Side-chain changes in a minibinder against a bacterial EthD domain-containing protein

The target is a bacterial EthD domain-containing protein, with the sequence: MINLTIVLNEKPGTDRGEALRYWRETHGPIAGRIPGVRRYVQHHAVGAPEGDPPFLGVASLYFDDQEAFAAATGSPEFAAAVADVENFADPQMTTAFTEDVVVVD

The starting minibinder has the sequence: SEEEIARRFKAVLRKNAEKALSKVEEFMKENGFSEEDLANFRAFRKVVGGSPADDLYFFLKDFFKVRKPEMLEELLKFMKEYAQ

Co-folded model of the target and the binder:
Amino acid sequence: MINLTIVLNEKPGTDRGEALRYWRETHGPIAGRIPGVRRYVQHHAVGAPEGDPPFLGVASLYFDDQEAFAAATGSPEFAAAVADVENFADPQMTTAFTEDVVVVD
Amino acid sequence: SEEEIARRFKAVLRKNAEKALSKVEEFMKENGFSEEDLANFRAFRKVVGGSPADDLYFFLKDFFKVRKPEMLEELLKFMKEYAQ
């Protein structure tokens, strides 16, 4: 299983609360339609130990394998989801493919 | 050989992936890819364009395999010429 992990940053000039609401309520269903996504988790940055959170949040999208991810990138749903990001976050994303290691279940 | 094309184009991606991917997009425009195809490629670039060159090369070929498999030979020709 492959996990596409995306750090999303705040869009300058936008209200954080409204951005998180849009992400949950509007963007979530859009990205949830991407073919082959087995699990989609939004980690909303709701605070920080000191000061403001350094990002808006982190998205994790799980695919069966690289072939499933490649198929997803060719879908109109993938294009629509990426195009929608600028409506609530900085469109410049920081991405990585990550692997879950469960230390405590 | 396809192996040599891959080696040379990976080197191009290591030097400047952003420029190389922009040239691939130009290639797509010149070869009649639809606006829908281009939109998908732009989304692809935003998500994986920063990947290590070896990975990016295979993601790029896989994108074409899914979207326009009949253009794989023309893509390889482009890569060969660009990476000279």
């Amino acid at each position: 299983m492959i996990n596409l992990t995306i750090v999303l940053n705040e869009k300058p000039g936008t209200d954080r609360g409204e951005a998180l609401r849009y992400w949950r309520e509007t963007h979530g269903p859009i990205a949830g339609r991407i073919p082959g996504v087995r699990r989609y988790v939004q980690h909303h940055a709701v605070g920080a130990p000191e000061g403001d959170p350094p990002f808006l949040g982190v998205a994790s999208l799980y695919f069966d394998d690289q072939e499933a991810f490649a198929a997803a990138t060719g879908s109109p749903e993938f294009a629509a989801a990426v195009a929608d990001v600028e409506n609530f976050a900085d469109p410049q994303m920081t991405t990585a493919f990550t692997e879950d290691v469960v230390v405590v279940d | 050989s396809e192996e040599e094309i891959a080696r040379r184009f990976k080197a191009v991606l290591r030097k400047n992936a952003e420029k190389a991917l922009s040239k691939v997009e130009e290639f797509m425009k010149e070869n009649g890819f639809s606006e829908e195809d281009l939109a998908n490629f732009r989304a692809f670039r935003k998500v994986v364009g920063g990947s290590p060159a070896d990975d990016l090369y295979f993601f790029l070929k896989d994108f074409f395999k899914v979207r326009k498999p009949e253009m794989l030979e023309e893509l390889l020709k482009f890569m060969k010429e660009y990476a000279q």

All structures and outcomes described here are computed predictions, and none has been measured in an experiment.

The first design makes the changes D37E, A39E and D62R in the binder. By the model's reckoning, it binds more strongly than the starting sequence, and it becomes the parent, on which further changes are made. Neither new glutamate holds a steady contact with the target. In helix 4, D62 hydrogen-bonds to target Q66 and rests on A70, whereas R62 lies along target E67, A70 and A71 and forms a salt bridge with E67. Binder D55 takes over the bond to Q66. Position 62 is the likeliest source of the gain, although it is not tested alone.

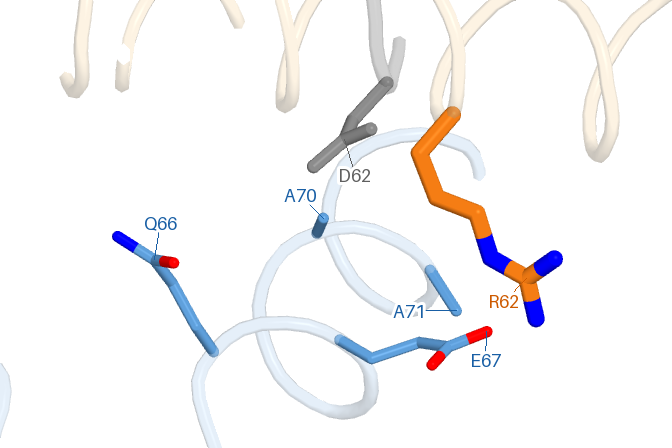
D62R near target Q66, E67, A70 and A71, with the old side chain in gray, the new one in orange and target residues in blue. Only one of the repeated predictions is pictured each time, with dashes for its possible hydrogen bonds; only those that persist from model to model count as bonds in the text.

The second design introduces R62T. Predicted binding is enhanced, and this design becomes the parent. Threonine keeps the contacts with target A70 and A71 but gives up E67, so the salt bridge appears dispensable. A compact side chain with a methyl group may cover two alanines at less cost than a long, flexible arginine.

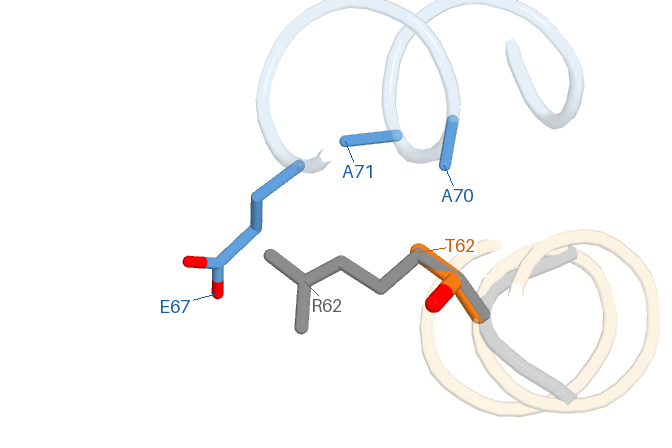
R62T beside target E67, A70 and A71.

With T62Y and R67S, predicted binding comes out far weaker than for the parent, which is retained. In the parent, T62 sits against target A70 and A71, and R67, also in helix 4, only grazes target G74. The variant cannot be placed reliably on the target, so crowding by the tyrosine ring is only a conjecture.

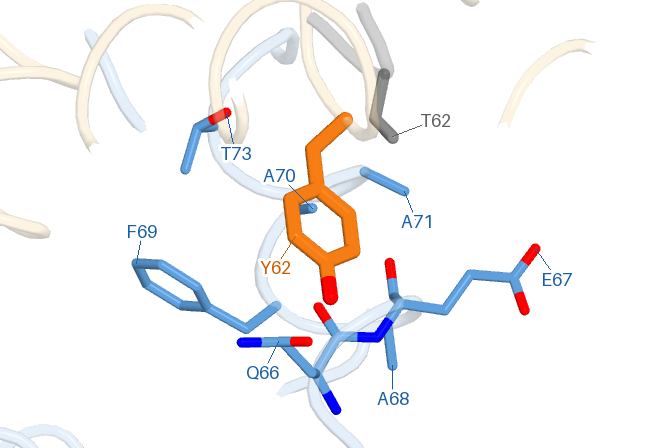
T62Y, with the variant laid onto the parent's pose, among target Q66 to A71 and T73.

The fourth design combines E36P, N40R and K46Q in helix 3. The model rates it a much weaker binder than the parent. Binder N40 hydrogen-bonds to the backbone of target T73 and S75, while R40 merely leans on P76 and A79. Q46 keeps the lysine's contact with target M93 and adds V82 and a bond to the P91 backbone. The bonds lost at position 40 may outweigh these additions, and the proline could also disturb the helix.

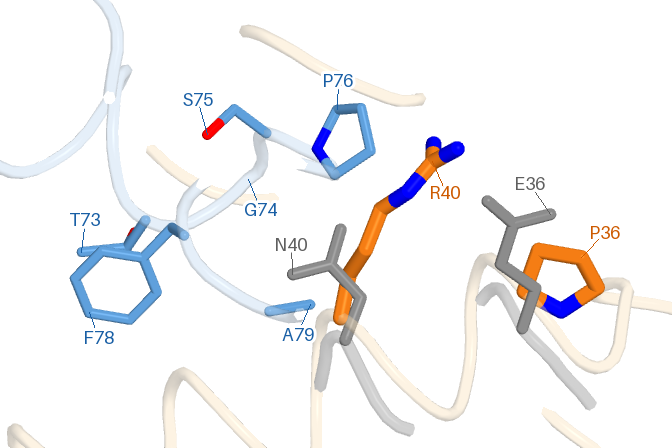
N40R and E36P, with target T73 to P76, F78 and A79.

Next come F59D and F63D, both in helix 4. Computed binding is greatly diminished. In the parent, F59 lies against target Q66, F69, A70 and F97, and F63 covers target T73 and G74. No dependable arrangement emerges for the variant, plausibly because short, charged side chains cannot cover this largely nonpolar surface and are costly to bury.

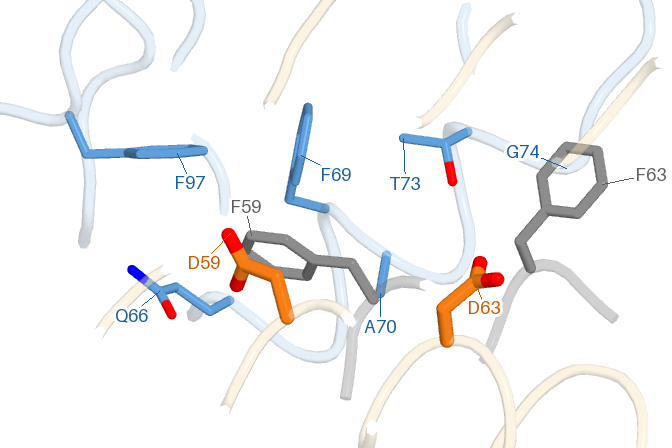
F59D and F63D, with target Q66, F69, A70, T73, G74 and F97.

With V48I, F58V and R67F, modelled binding falls far below that of the parent. Binder V48 touches target F69, but the larger I48 has no stable partner. F58 spans target Q66, E67 and A70, whereas V58 scarcely reaches Q66. The new F67 settles on target G74, while binder F59 loses A70 and T62 loses A71. Thinner packing along helix 4 is a reasonable explanation, though the changes cannot be separated.

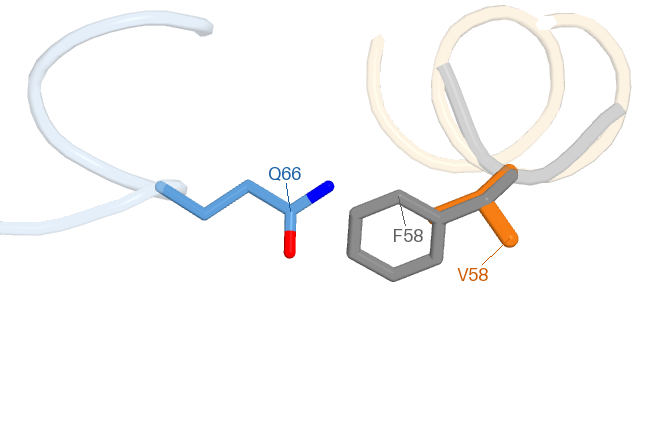
F58V beside target Q66, with the parent laid onto the variant's pose.

The seventh design carries K23R, E35P and N40E. It is predicted to be a far weaker binder than the parent. Positions 23, in helix 2, and 35, in helix 3, make no lasting contact before or after. E40 still touches target A79 but lacks the asparagine's bonds to the T73 and S75 backbone. A carboxylate cannot donate hydrogen bonds as an amide does, which may explain the loss, although an indirect effect of the other changes remains possible.

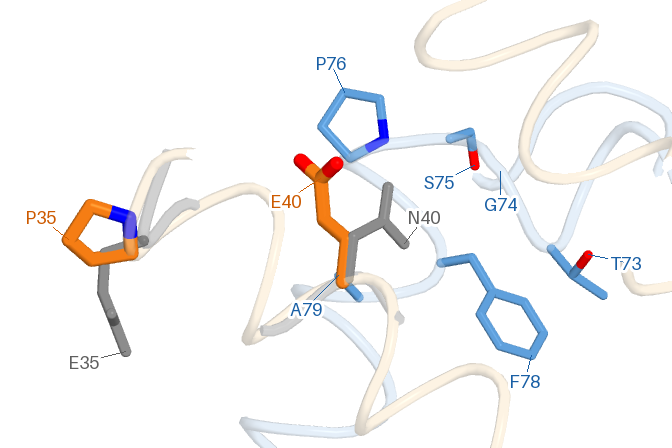
N40E and E35P, with target T73 to P76, F78 and A79.

In the design with N40F, A43V and F58V, expected binding is sharply reduced. The parent's A43, in helix 3, nestles among target F78, A79 and V82, where valine may not fit. Phenylalanine cannot reproduce the hydrogen bonds of N40, and position 58 again loses its ring. The variant's placement is too uncertain to show which of these matters.

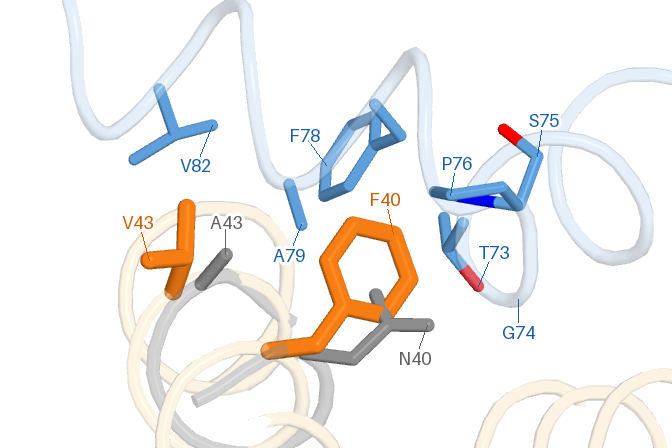
N40F and A43V, with the variant laid onto the parent's pose, near target T73, S75, F78, A79 and V82.

With F59V alone, computed binding comes out much weaker than for the parent. Valine retains target A70 but no longer reaches Q66, F69 or F97. Because nothing else is changed, the loss belongs to position 59, which seems to need a side chain large enough to meet the target's aromatic rings.

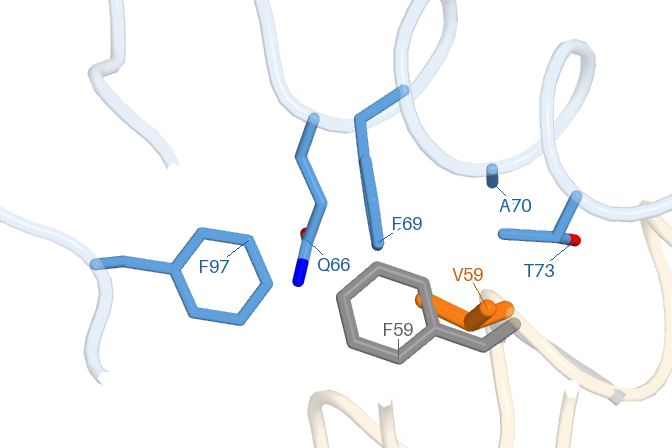
F59V among target Q66, F69, A70, T73 and F97.

The tenth design brings together N40T, K46H and F58H. In the model's estimate, it binds far more weakly than the parent. T40 touches target G74 and A79 without the asparagine's backbone bonds. H46 exchanges target M93 for V82 and a bond to the P91 backbone, and H58 trades broad packing for a hydrogen bond to target E67. The bonds from binder V47 to target T95 and from binder D55 to target Q66 also disappear. The new polar contacts apparently do not repay these losses.

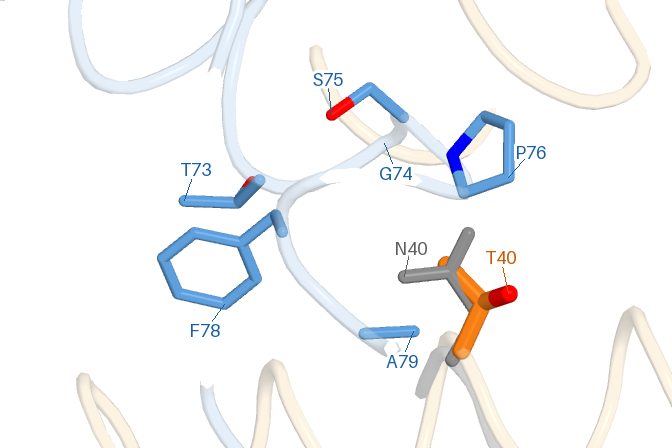
N40T beside target T73 to P76, F78 and A79.

The next changes are V47I and V48A, neighbours in helix 3. Predicted binding is enhanced, and both are carried forward in a new parent. V47 contacts target L4 and F78; I47 keeps these and extends to F69 and V82, although the backbone bond to T95 is lost. A48 still touches target F69. Elsewhere, binder K46 gains a bond to the target P91 backbone and binder R67 settles on G74, while F58 leaves A70. Isoleucine probably fills the hydrophobic patch more completely, perhaps with room made by the smaller alanine.

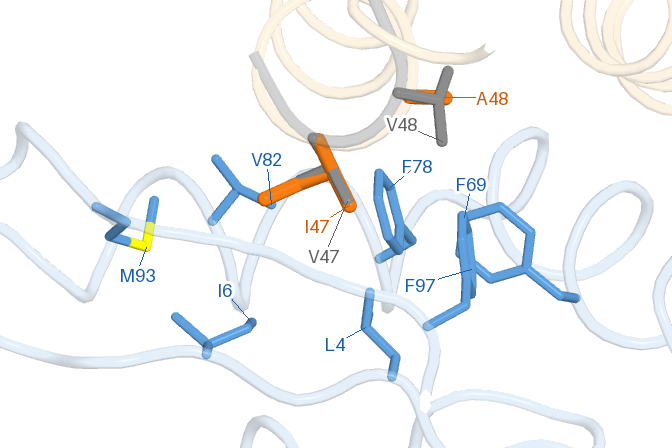
V47I and V48A among target L4, I6, F69, F78, V82, M93 and F97.

With K46Y and D55H, modelled binding is far weaker than for the new parent, which stays in place. Y46 keeps the lysine's bond to the target P91 backbone and its contact with M93. H55, in helix 4, still hydrogen-bonds to target Q66 and now also presses against it. Only the contact between binder R67 and target G74 is lost, so the contacts do not explain so large a drop.

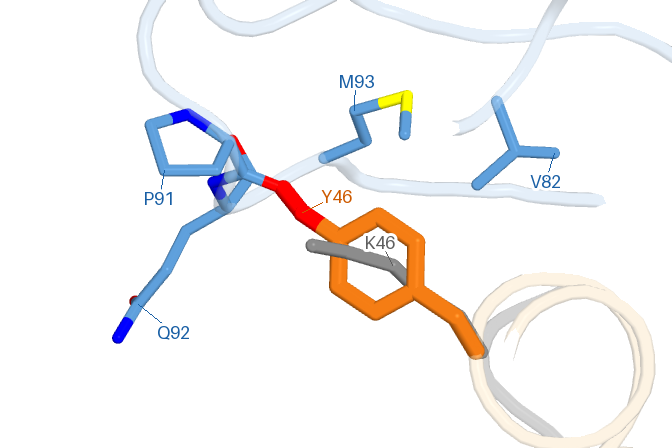
K46Y beside target V82, P91, Q92 and M93.

The thirteenth design makes the single change F59I. By the model's reckoning, it is a much weaker binder than the parent. Isoleucine preserves the contacts with target Q66, F69 and A70 but misses F97, as valine does. Together the two changes suggest that hydrophobicity is not enough here, and that the reach or flat shape of the ring is needed to engage F97.

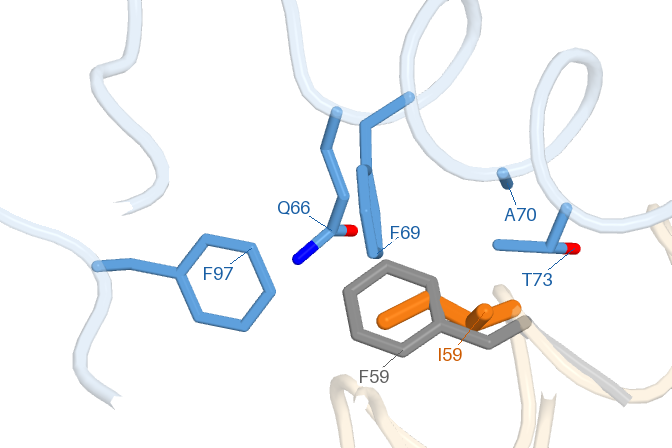
F59I among target Q66, F69, A70, T73 and F97.

For K46D with I47T, computed binding is severely diminished, and the model finds no convincing way to seat the binder. In the parent, K46 reaches target P91 and M93, and I47 lies among target L4, F69, F78 and V82. Aspartate lacks the lysine's length and donor group, while threonine would bring a hydroxyl into nonpolar surroundings; either could be responsible.

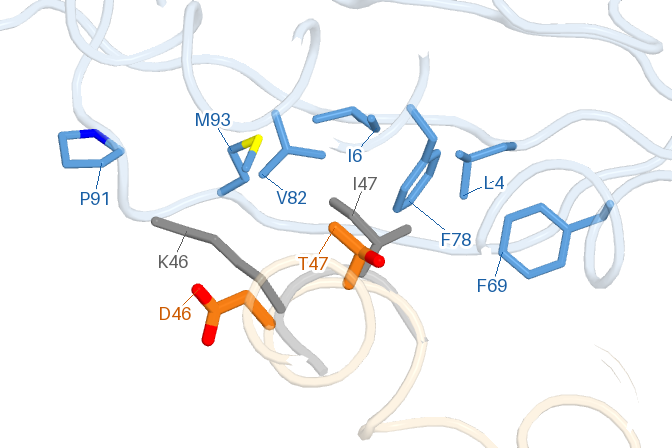
I47T and K46D, with the variant laid onto the parent's pose, near target L4, F69, F78, V82, P91 and M93.

With N40H and T62N, predicted binding comes out far below the parent's. H40 rests on target P76 and A79 without bonding to the T73 and S75 backbone, and N62 keeps target A70 but loses A71. Histidine, like arginine and threonine, can donate a hydrogen bond, so position 40 seems to depend on the geometry of asparagine as well as its polarity.

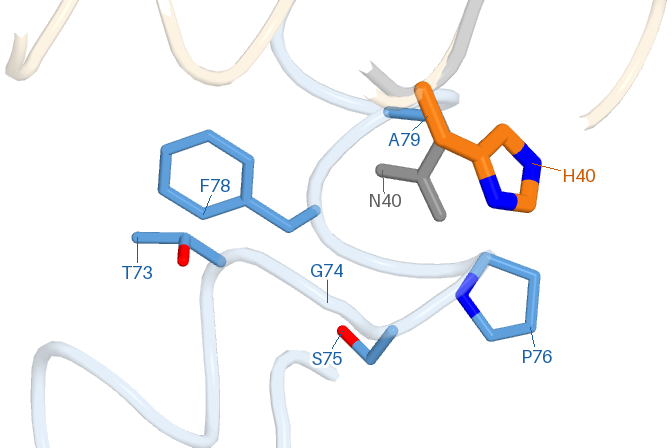
N40H beside target T73 to P76, F78 and A79.

The sixteenth design pairs N40G with A43D. The model judges it a far weaker binder than the parent, and its position on the target is unresolved. Glycine removes the amide that bonds to target T73 and S75 and may loosen helix 3. Aspartate would force a charge against target F78, A79 and V82, where the parent presents only a methyl group.

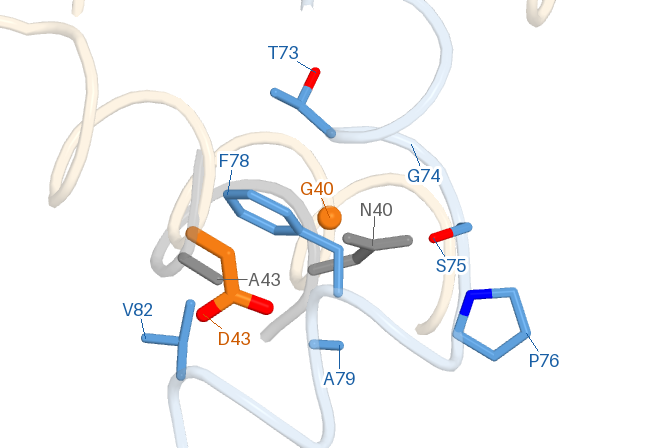
A43D and N40G, with target T73 to P76, F78, A79 and V82.

In the design with N40D, A43E and F63M, expected binding is greatly reduced. No trustworthy complex is obtained, so any explanation rests on the parent's contacts. Aspartate has the shape of N40 but lacks its donor group, glutamate adds bulk and charge beside target F78 and V82, and methionine replaces the ring over target T73 and G74 with a flexible chain.

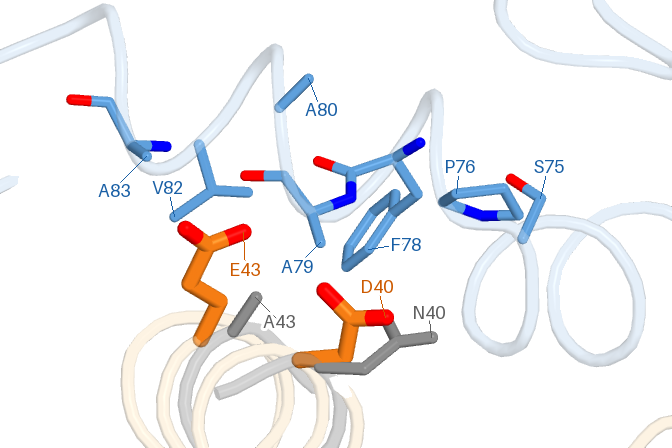
N40D and A43E, with the variant laid onto the parent's pose, near target S75, P76, F78, A79 and V82.

The best design overall is the eleventh, which differs from the start by D37E, A39E, V47I, V48A and D62T. It is predicted to bind far more strongly than the starting minibinder, and its interface is modelled with confidence. Its sequence is: SEEEIARRFKAVLRKNAEKALSKVEEFMKENGFSEEELENFRAFRKIAGGSPADDLYFFLKTFFKVRKPEMLEELLKFMKEYAQ

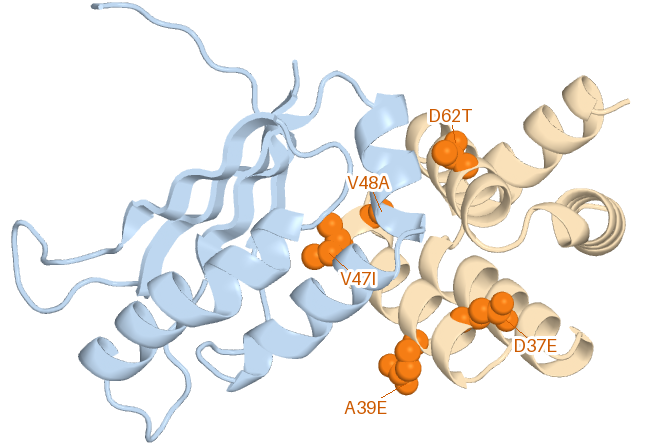
The whole final complex, with the target in pale blue, the binder in pale orange and the side chains that differ from the start as orange spheres.

The predictions favor a binder whose helices 3 and 4 fit closely against a largely nonpolar surface. In helix 3, they favor isoleucine at 47, against target L4, F69, F78 and V82, together with alanine at 48. They also favor keeping a small alanine at 43, asparagine at 40 to bond to the target T73 and S75 backbone, and lysine at 46 to reach target P91 and M93. In helix 4, they favor phenylalanine at 59, against target F69 and F97, and a compact threonine at 62, over target A70 and A71. Binder F58 and F63 extend the packing, F44, V66 and R67 add contacts around target A71 to G74, and D55 bonds to target Q66.

Only the preferences at 59 and 62 rest on single changes; the others are inferred from combinations. With that limit, the predictions argue against giving up the aromatic rings of helix 4, replacing N40, enlarging A43, or placing charged or polar groups at 43, 47, 59 and 63. They also give little reason to trade well-fitted packing for an additional hydrogen bond or salt bridge.